The starting design is a 66-residue minibinder that lays two helices against an endonuclease YhcR N-terminal domain-containing protein from Prevotella disiens.

Target sequence: MLTSCTKIIYEDFDPNNEQHENTEQTNNGEDKNQDEKNENVVVSVAEFIQNDYSQKSVWVKGYIVGCCYQNIKNAVWTPPFPYDTSILLADEPGETDSKKVIAIQLKTKEDKETLGLHSNPQLYNEEIKFFGKKQKYLGIWGIKE

Starting design: QSSDREIIILRRLFKRIWKDVSKNGELKREARKLRLAALRGEPNPLRAFRRFAKRNGLEKYIAELQ

Backbone model:
């Protein structure tokens, strides 16, 4: 575990659990031969929402279309942007349909100051790639740290 | 190693340096440009970080990359 990238990912991503993946599920000993193939695959937001990745981190590409706080119902889709705590990615610039976006948590001070739309309104409708595990966040699918 | 590992390592390094970097407006702008270049898919993001760190006296943060 310490000799692999998973230590870095889990320590940053899993501060609430303190453990790497729980032994009850991930220790079943099944073949994981496809793990390296994901580094070159970048999925759309629609694909990210539809697919099950079974704990695997994936690359997702999308436009930054809004920011949000606590729950997707609080999304702000147009300037001015009041929050740096999360951003919303969509396959199309200008998207405002909450069913077509995913939420990216901006947990660290660096993430907030670099990617937050309150601090960086010029990033609105810019396209980025983001890497992480699919999980629920703000009541929709997304990536948490 | 893969580019995925480099991005993960970068997120950790940016978290570590931010206390020092955020106090200097020019460093902050340069660091943000590096992070965004990586997120936009520009190649060799860890190499770019290494150069940034060496130029700005932040070598202590890159020792773990050696």
């Amino acid at each position: 575990m310490l000799t692999s990238c998973t230590k870095i990912i889990y320590e940053d991503f899993d501060p609430n659990n303190e453990q790497h993946e729980n032994t009850e599920q991930t220790n079943n000993g099944e073949d994981k031969n496809q793990d390296e193939k994901n580094e070159n695959v970048v999925v759309s937001v629609a694909e990210f929402i539809q697919n099950d990745y079974s704990q695997k981190s994936v690359w997702v590409k999308g436009y930054i279309v809004g920011c949000c706080y606590q729950n997707i119902k609080n999304a702000v889709w147009t300037p001015p942007f009041p929050y740096d705590t999360s951003i919303l990615l969509a396959d199309e610039p200008g998207e405002t349909d909450s069913k077509k976006v995913i939420a990216i948590q901006l947990k660290t001070k660096e993430d907030k100051e670099t990617l937050g739309l309150h601090s960086n309104p010029q990033l609105y409708n810019e396209e980025i790639k983001f890497f992480g595990k699919k999980q629920k966040y703000l009541g929709i699918w997304g990536i948490k740290e | 190693q893969s580019s995925d590992r480099e991005i993960i390592i970068l997120r950790r390094l940016f978290k570590r340096i931010w206390k020092d970097v955020s106090k200097n407006g020019e460093l902050k702008r340069e660091a943000r440009k590096l992070r965004l270049a990586a997120l936009r898919g520009e190649p060799n993001p860890l190499r770019a970080f290494r150069r940034f760190a060496k130029r700005n006296g932040l070598e202590k943060y890159i020792a773990e990359l050696q």

On the binder's first helix, Asp4, Ile7, Ile8 and Arg11 meet a target strand surface bearing Trp59, Phe130 and Phe131. Further along, Phe14, Lys15 and Trp18 face the target's Thr108 and the helical stretch from Lys109 to Glu113. From the binder's second helix, Lys28, Arg35 and Arg40 form salt bridges to acidic target residues, while Arg32, Leu36 and Leu39 lie across the target's Thr114, Leu115 and Leu123.

Every structure and binding outcome described here is computed rather than measured. Mutations are always in the binder, and each mutant is compared with the parent sequence, the best design up to that point.

## Mutant 1: Ile8 to Val, Trp18 to Asn

Changing Ile8 to Val and Trp18 to Asn is predicted to be very harmful. In the parent, Ile8 rests on target Phe131, while Trp18 covers target Lys109, Glu110 and Glu113 and hydrogen-bonds to Glu113. The mutant cannot be placed reliably on the target. Both replacements are smaller and probably cover less surface, but their effects cannot be separated.

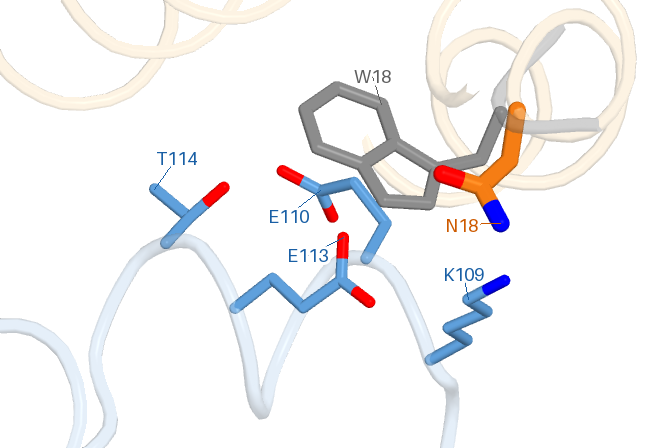
Trp18 to Asn, overlaid on the parent's pose near target Lys109, Glu110, Glu113 and Thr114, with the old side chain gray, the new one orange and target residues blue. The close-ups each come from a single predicted structure, whose polar contacts are dashed; the text follows the consensus of the predictions, so the two can differ.

## Mutant 2: Asp4 to Pro, Arg5 to Lys

Asp4 to Pro with Arg5 to Lys is predicted to be harmless, though no improvement. The binder moves, and Pro4 gives up the hydrogen bond to target Trp59 but still touches Trp59 and Phe131, adding target Glu39. Neither residue at position 5 makes lasting contact. The hydrogen bond appears dispensable, and the parent is kept.

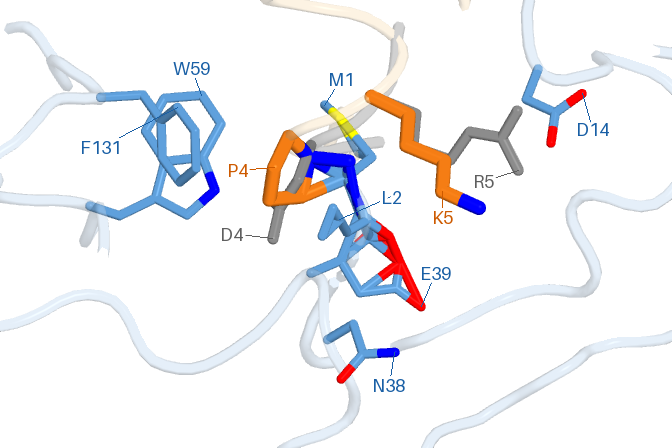
Asp4 to Pro and Arg5 to Lys near target Glu39, Trp59 and Phe131, with the parent overlaid on the new pose.

## Mutant 3: Trp18 to Phe

Trp18 to Phe is strongly disfavored by the calculation. No dependable binding arrangement emerges. Phenylalanine is still aromatic, but it is smaller and lacks the ring NH that bonds to target Glu113, which suggests that aromatic character alone is insufficient here.

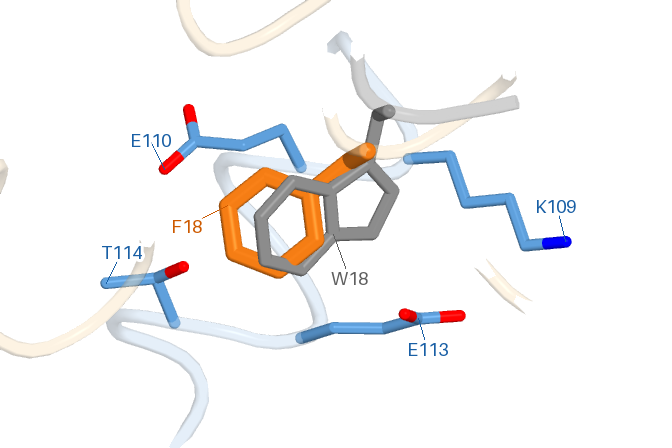
Trp18 to Phe, overlaid on the parent's pose beside target Lys109, Glu110 and Glu113.

## Mutant 4: Ser22 to Lys, Arg35 to Leu

With Ser22 changed to Lys and Arg35 to Leu, predicted affinity is far lower. Ser22 only grazes the target, whereas Arg35 lies against target Glu110 and Thr114 and forms salt bridges with Glu110 and Asp111. Leucine cannot pair with these acids, a plausible reason the mutant finds no clear position, although Lys22 may contribute.

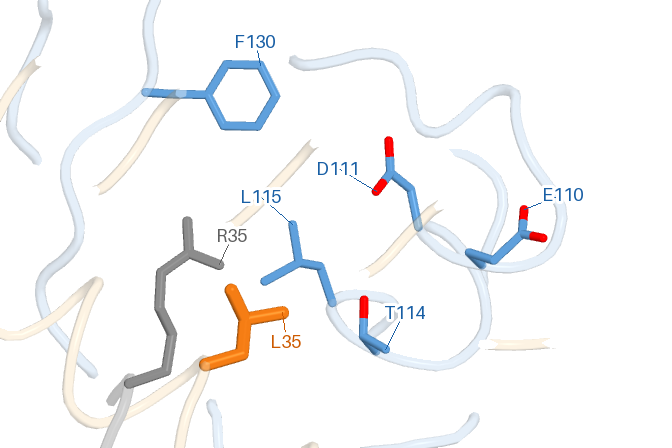
Arg35 to Leu among target Glu110, Asp111, Thr114 and Leu115.

## Mutant 5: Arg32 to Asn

Replacing Arg32 with Asn is predicted to be very harmful. The parent's arginine leans on target Thr114, and with asparagine the binder's placement becomes uncertain. That modest contact hardly explains so large an effect, but length or positive charge may matter beside this acidic helix.

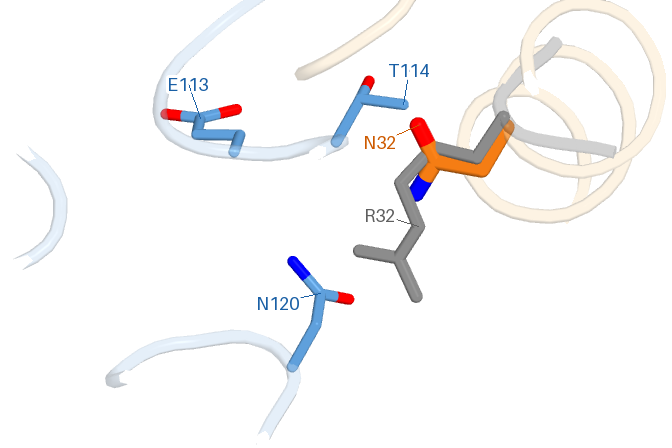
Arg32 to Asn, overlaid on the parent's pose near target Glu113, Thr114 and Asn120.

## Mutant 6: Arg32 to Lys

Changing Arg32 to Lys is predicted to be helpful. Lysine keeps the contact with target Thr114 and adds hydrogen bonds to the backbone of target Glu113 and to Asn120, while binder Leu36 loses touch with Thr114. Lysine has the reach and charge that asparagine lacks, and its compact tip may fit these acceptors better than arginine's broad one. This mutant becomes the parent sequence.

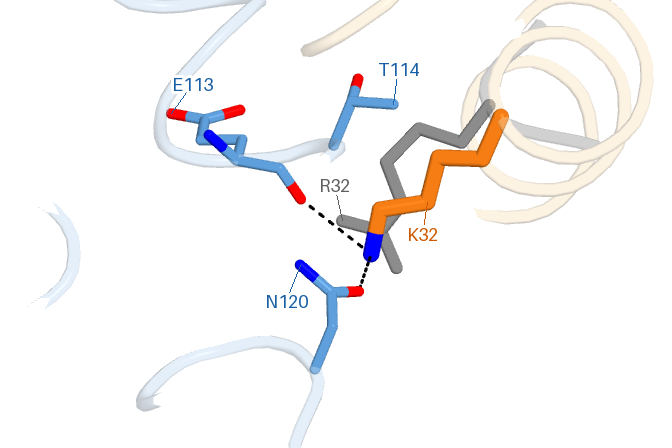
Arg32 to Lys with target Glu113, Thr114 and Asn120.

## Mutant 7: Arg12 to Lys

Arg12 to Lys leaves predicted affinity about the same. The binder sits a little differently, but neither side chain engages the target consistently. Swapping one positive residue for another away from the interface seems to matter little, and Arg12 stays.

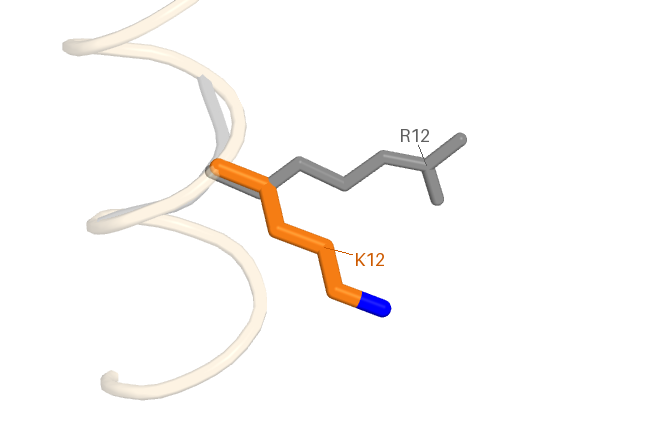
Arg12 to Lys, with the parent overlaid on the new pose and no target residue close enough to draw.

## Mutant 8: Arg11 to Tyr, Arg40 to Asp

The calculation strongly disfavors Arg11 to Tyr combined with Arg40 to Asp. In this parent, Arg11 only brushes target Asp111, Phe130, Phe131 and Glu145, while Arg40 forms a salt bridge with target Glu126. No trustworthy complex results. Asp40 would set acid against acid, though the bulky Tyr11 could share the blame.

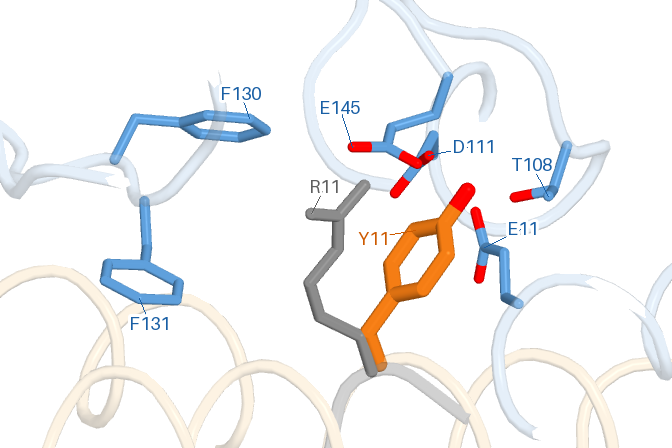
Arg11 to Tyr, overlaid on the parent's pose near target Asp111, Phe130, Phe131 and Glu145.

## Mutant 9: Ile7 to Val, Trp18 to Glu

Predicted affinity is much lower when Ile7 becomes Val and Trp18 becomes Glu. Val7 still touches target Trp59, but Glu18 loses the tryptophan's contacts and brings negative charge near target Glu110. As the binder moves, its Leu36 regains target Thr114, but its Lys15 and Lys28 stop resting on target Thr108 and Glu113. The contacts point toward position 18, without isolating it.

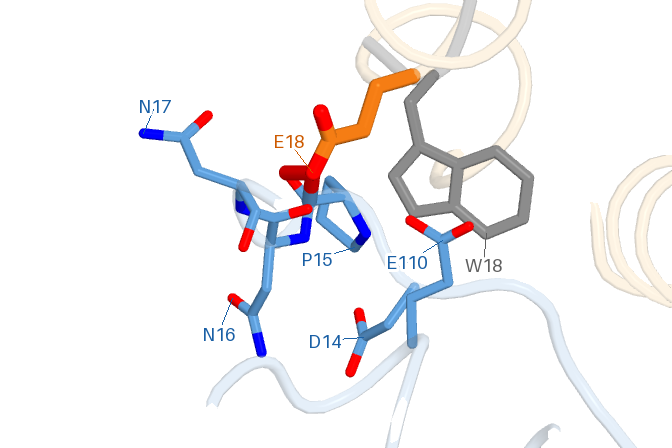
Trp18 to Glu near target Glu110 and Asp14 to Asn17, with the parent overlaid on the new pose.

## Mutant 10: Ser22 to Glu

Ser22 to Glu is disfavored by the calculation. Serine only skims target Lys109 and Glu113. In an altered pose, glutamate forms a salt bridge with Lys109 but also approaches the negative Glu113. Repulsion may outweigh the new attraction, so a salt bridge has to be judged together with its neighbors.

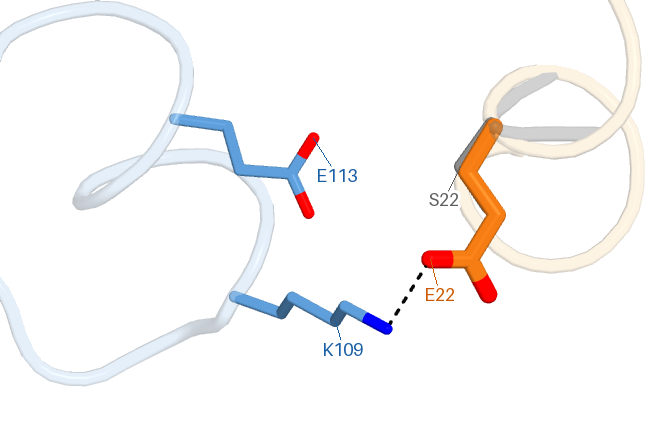
Ser22 to Glu near target Lys109 and Glu113, with the parent overlaid on the new pose.

## Mutant 11: Arg12 to Lys, Trp18 to Phe

Together, Arg12 to Lys and Trp18 to Phe are predicted to be very harmful. The binder has no well-defined place on the target. Since Lys12 alone is neutral in this parent, the likely cause is the loss of the tryptophan's broad ring and its hydrogen bond to target Glu113.

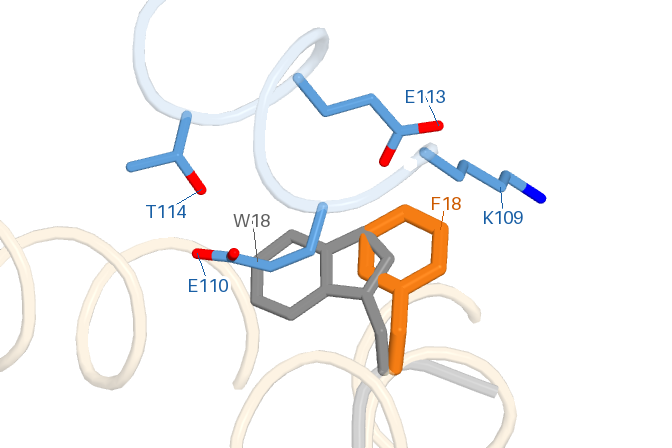
Trp18 to Phe, overlaid on the parent's pose by target Lys109, Glu110 and Glu113.

## Mutant 12: Arg40 to Tyr

For Arg40 to Tyr, predicted affinity is far lower. Uncharged tyrosine cannot replace the salt bridge to target Glu126, and the modelled complex becomes unreliable. This single mutation suggests that the charge pair is an important anchor for the second helix.

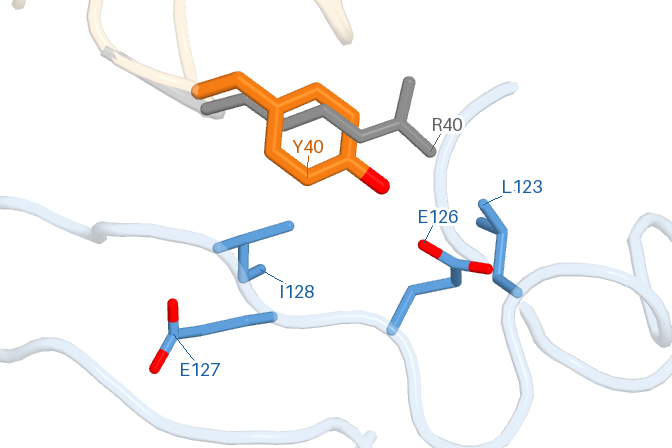
Arg40 to Tyr, overlaid on the parent's pose near target Leu123, Glu126, Glu127 and Ile128.

## Mutant 13: Trp18 to Arg

Trp18 to Arg is heavily disfavored by the calculation. Arginine might seem a good partner for target Glu110 and Glu113, yet no convincing complex forms. A flexible charged chain is apparently a poor substitute for a flat, rigid ring, and the positive target Lys109 is also close by.

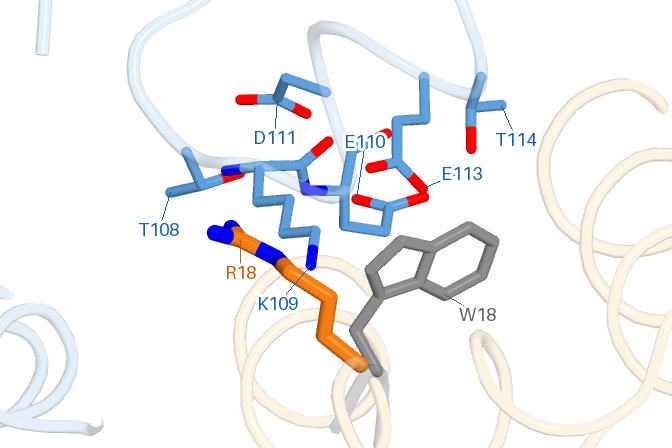
Trp18 to Arg, overlaid on the parent's pose among target Lys109, Glu110, Asp111 and Glu113.

## Mutant 14: Trp18 to Phe

Trp18 to Phe, now alone in the Lys32 parent, is predicted to be very harmful. The binder's position is again unresolved. The hydrogen bonds gained through Lys32 evidently do not make up for the tryptophan's hold on the target helix.

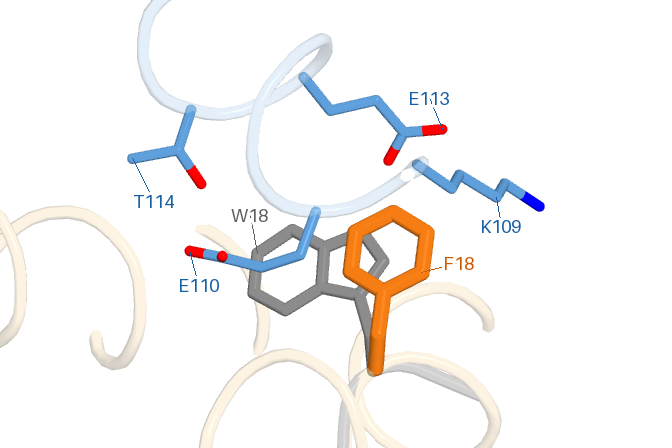
Trp18 to Phe, overlaid on the parent's pose near target Lys109, Glu110, Glu113 and Thr114.

## Mutant 15: Ile7 to His

With Ile7 changed to His, predicted affinity is higher. Isoleucine touches only target Trp59, while histidine reaches both Trp59 and Phe131. The binder also resettles, bringing its Gln1 against target Glu39. A flat ring plausibly suits these aromatic neighbors better than a branched chain does. His7 joins Lys32 in the parent sequence.

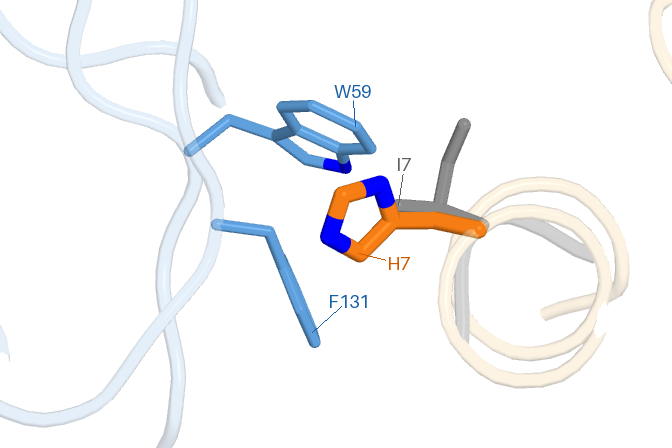
Ile7 to His with target Trp59 and Phe131.

## Mutant 16: Trp18 to Phe, Arg40 to Lys

Trp18 to Phe with Arg40 to Lys is predicted to be harmful. Lys40 preserves the salt bridge to target Glu126. Phe18 still lies on target Glu110 and Glu113, but loses Lys109 and the hydrogen bond. In the adjusted pose, binder Phe14 and Lys15 gain contacts while Ile8, Lys15 and Lys28 lose others. The penalty is milder than in earlier Phe18 mutants, though His7 and Lys40 are both new relative to those, leaving the reason unclear.

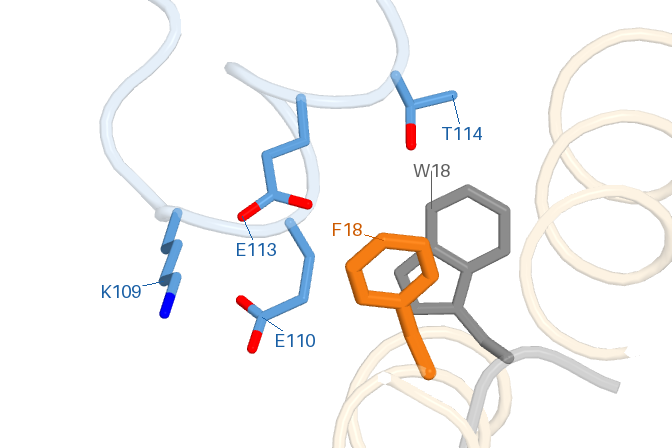
Trp18 to Phe beside target Lys109, Glu110, Glu113 and Thr114.

## Mutant 17: Lys33 to Arg, Leu36 to Val

Changing Lys33 to Arg and Leu36 to Val lowers predicted affinity. Position 33 stays clear of the target, and Val36 still meets target Leu123. However, binder Phe14 and Trp18 move onto target Thr114 and Lys15 onto Glu110, while the first helix loses contacts through Ile8, Lys15 and Trp18 with target Phe131, Thr108 and Lys109. The shorter valine may seat the binder less well, but the contacts do not settle the cause.

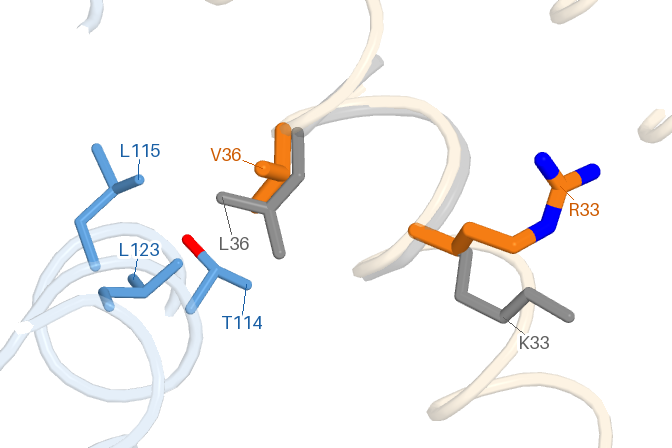
Leu36 to Val and Lys33 to Arg near target Thr114, Leu115 and Leu123, with the parent overlaid on the new pose.

## Mutant 18: Arg11 to Asn, Ala38 to Glu

The pairing of Arg11 to Asn and Ala38 to Glu is favored by the calculation. Arg11 forms salt bridges with target Asp111 and Glu145 in this parent, whereas Asn11 makes no lasting contact. Glu38 lightly touches target Trp59 and Lys129, which alanine does not reach. The binder repositions, and its Lys15 now forms salt bridges with target Glu110 and Asp111. Lys15 may be taking over from Arg11, but neither mutation can be credited alone. Both are kept.

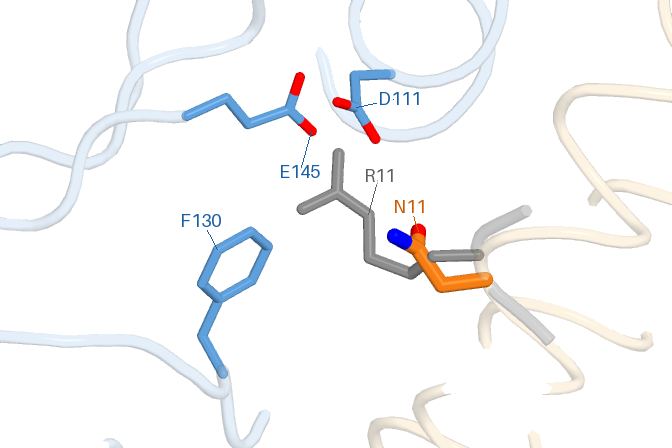
Arg11 to Asn near target Asp111, Phe130 and Glu145.

## What the predictions favor

Mutant 18 is the best design overall. It carries Ile7 to His, Arg11 to Asn, Arg32 to Lys and Ala38 to Glu, and has a confidently modelled interface and far higher predicted affinity than the starting design.

Final design: QSSDREHIILNRLFKRIWKDVSKNGELKREAKKLRLAELRGEPNPLRAFRRFAKRNGLEKYIAELQ

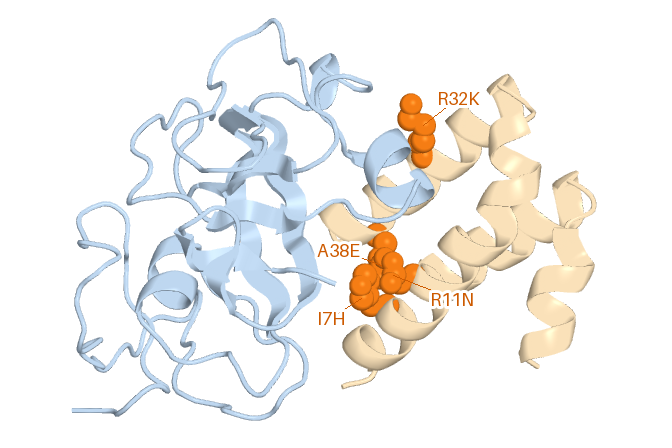
The final complex, with the target pale blue, the binder pale orange and side chains that differ from the start as orange spheres.

The predictions favor tryptophan at binder position 18, spread across target Lys109, Glu110 and Glu113 and hydrogen-bonded to Glu113. Every mutant that replaces it fares worse, even with phenylalanine. Around it, the target's acidic helix is met by long, positive side chains: binder Lys15 and Arg35 pair with Glu110 and Asp111, and Lys28 with Glu113. Binder position 32 does best with lysine, which reaches target Asn120, and position 40 appears to need a positive partner for target Glu126.

Nonpolar and ring contacts complete the modelled interface. Binder His7 lies against target Trp59 and Phe131, Leu36 against Leu123, and Leu39 against Leu115 and Ile128, with a backbone hydrogen bond to Lys129. Binder positions 4, 5 and 12 tolerate the changes tried, and position 11 can give up its charge, at least alongside Glu38.

The calculations argue against placing acids near the target's acids, as at binder positions 18, 22 and 40, against shortening position 32 to asparagine, and against removing the positive charge at 40 or, less certainly, at 35.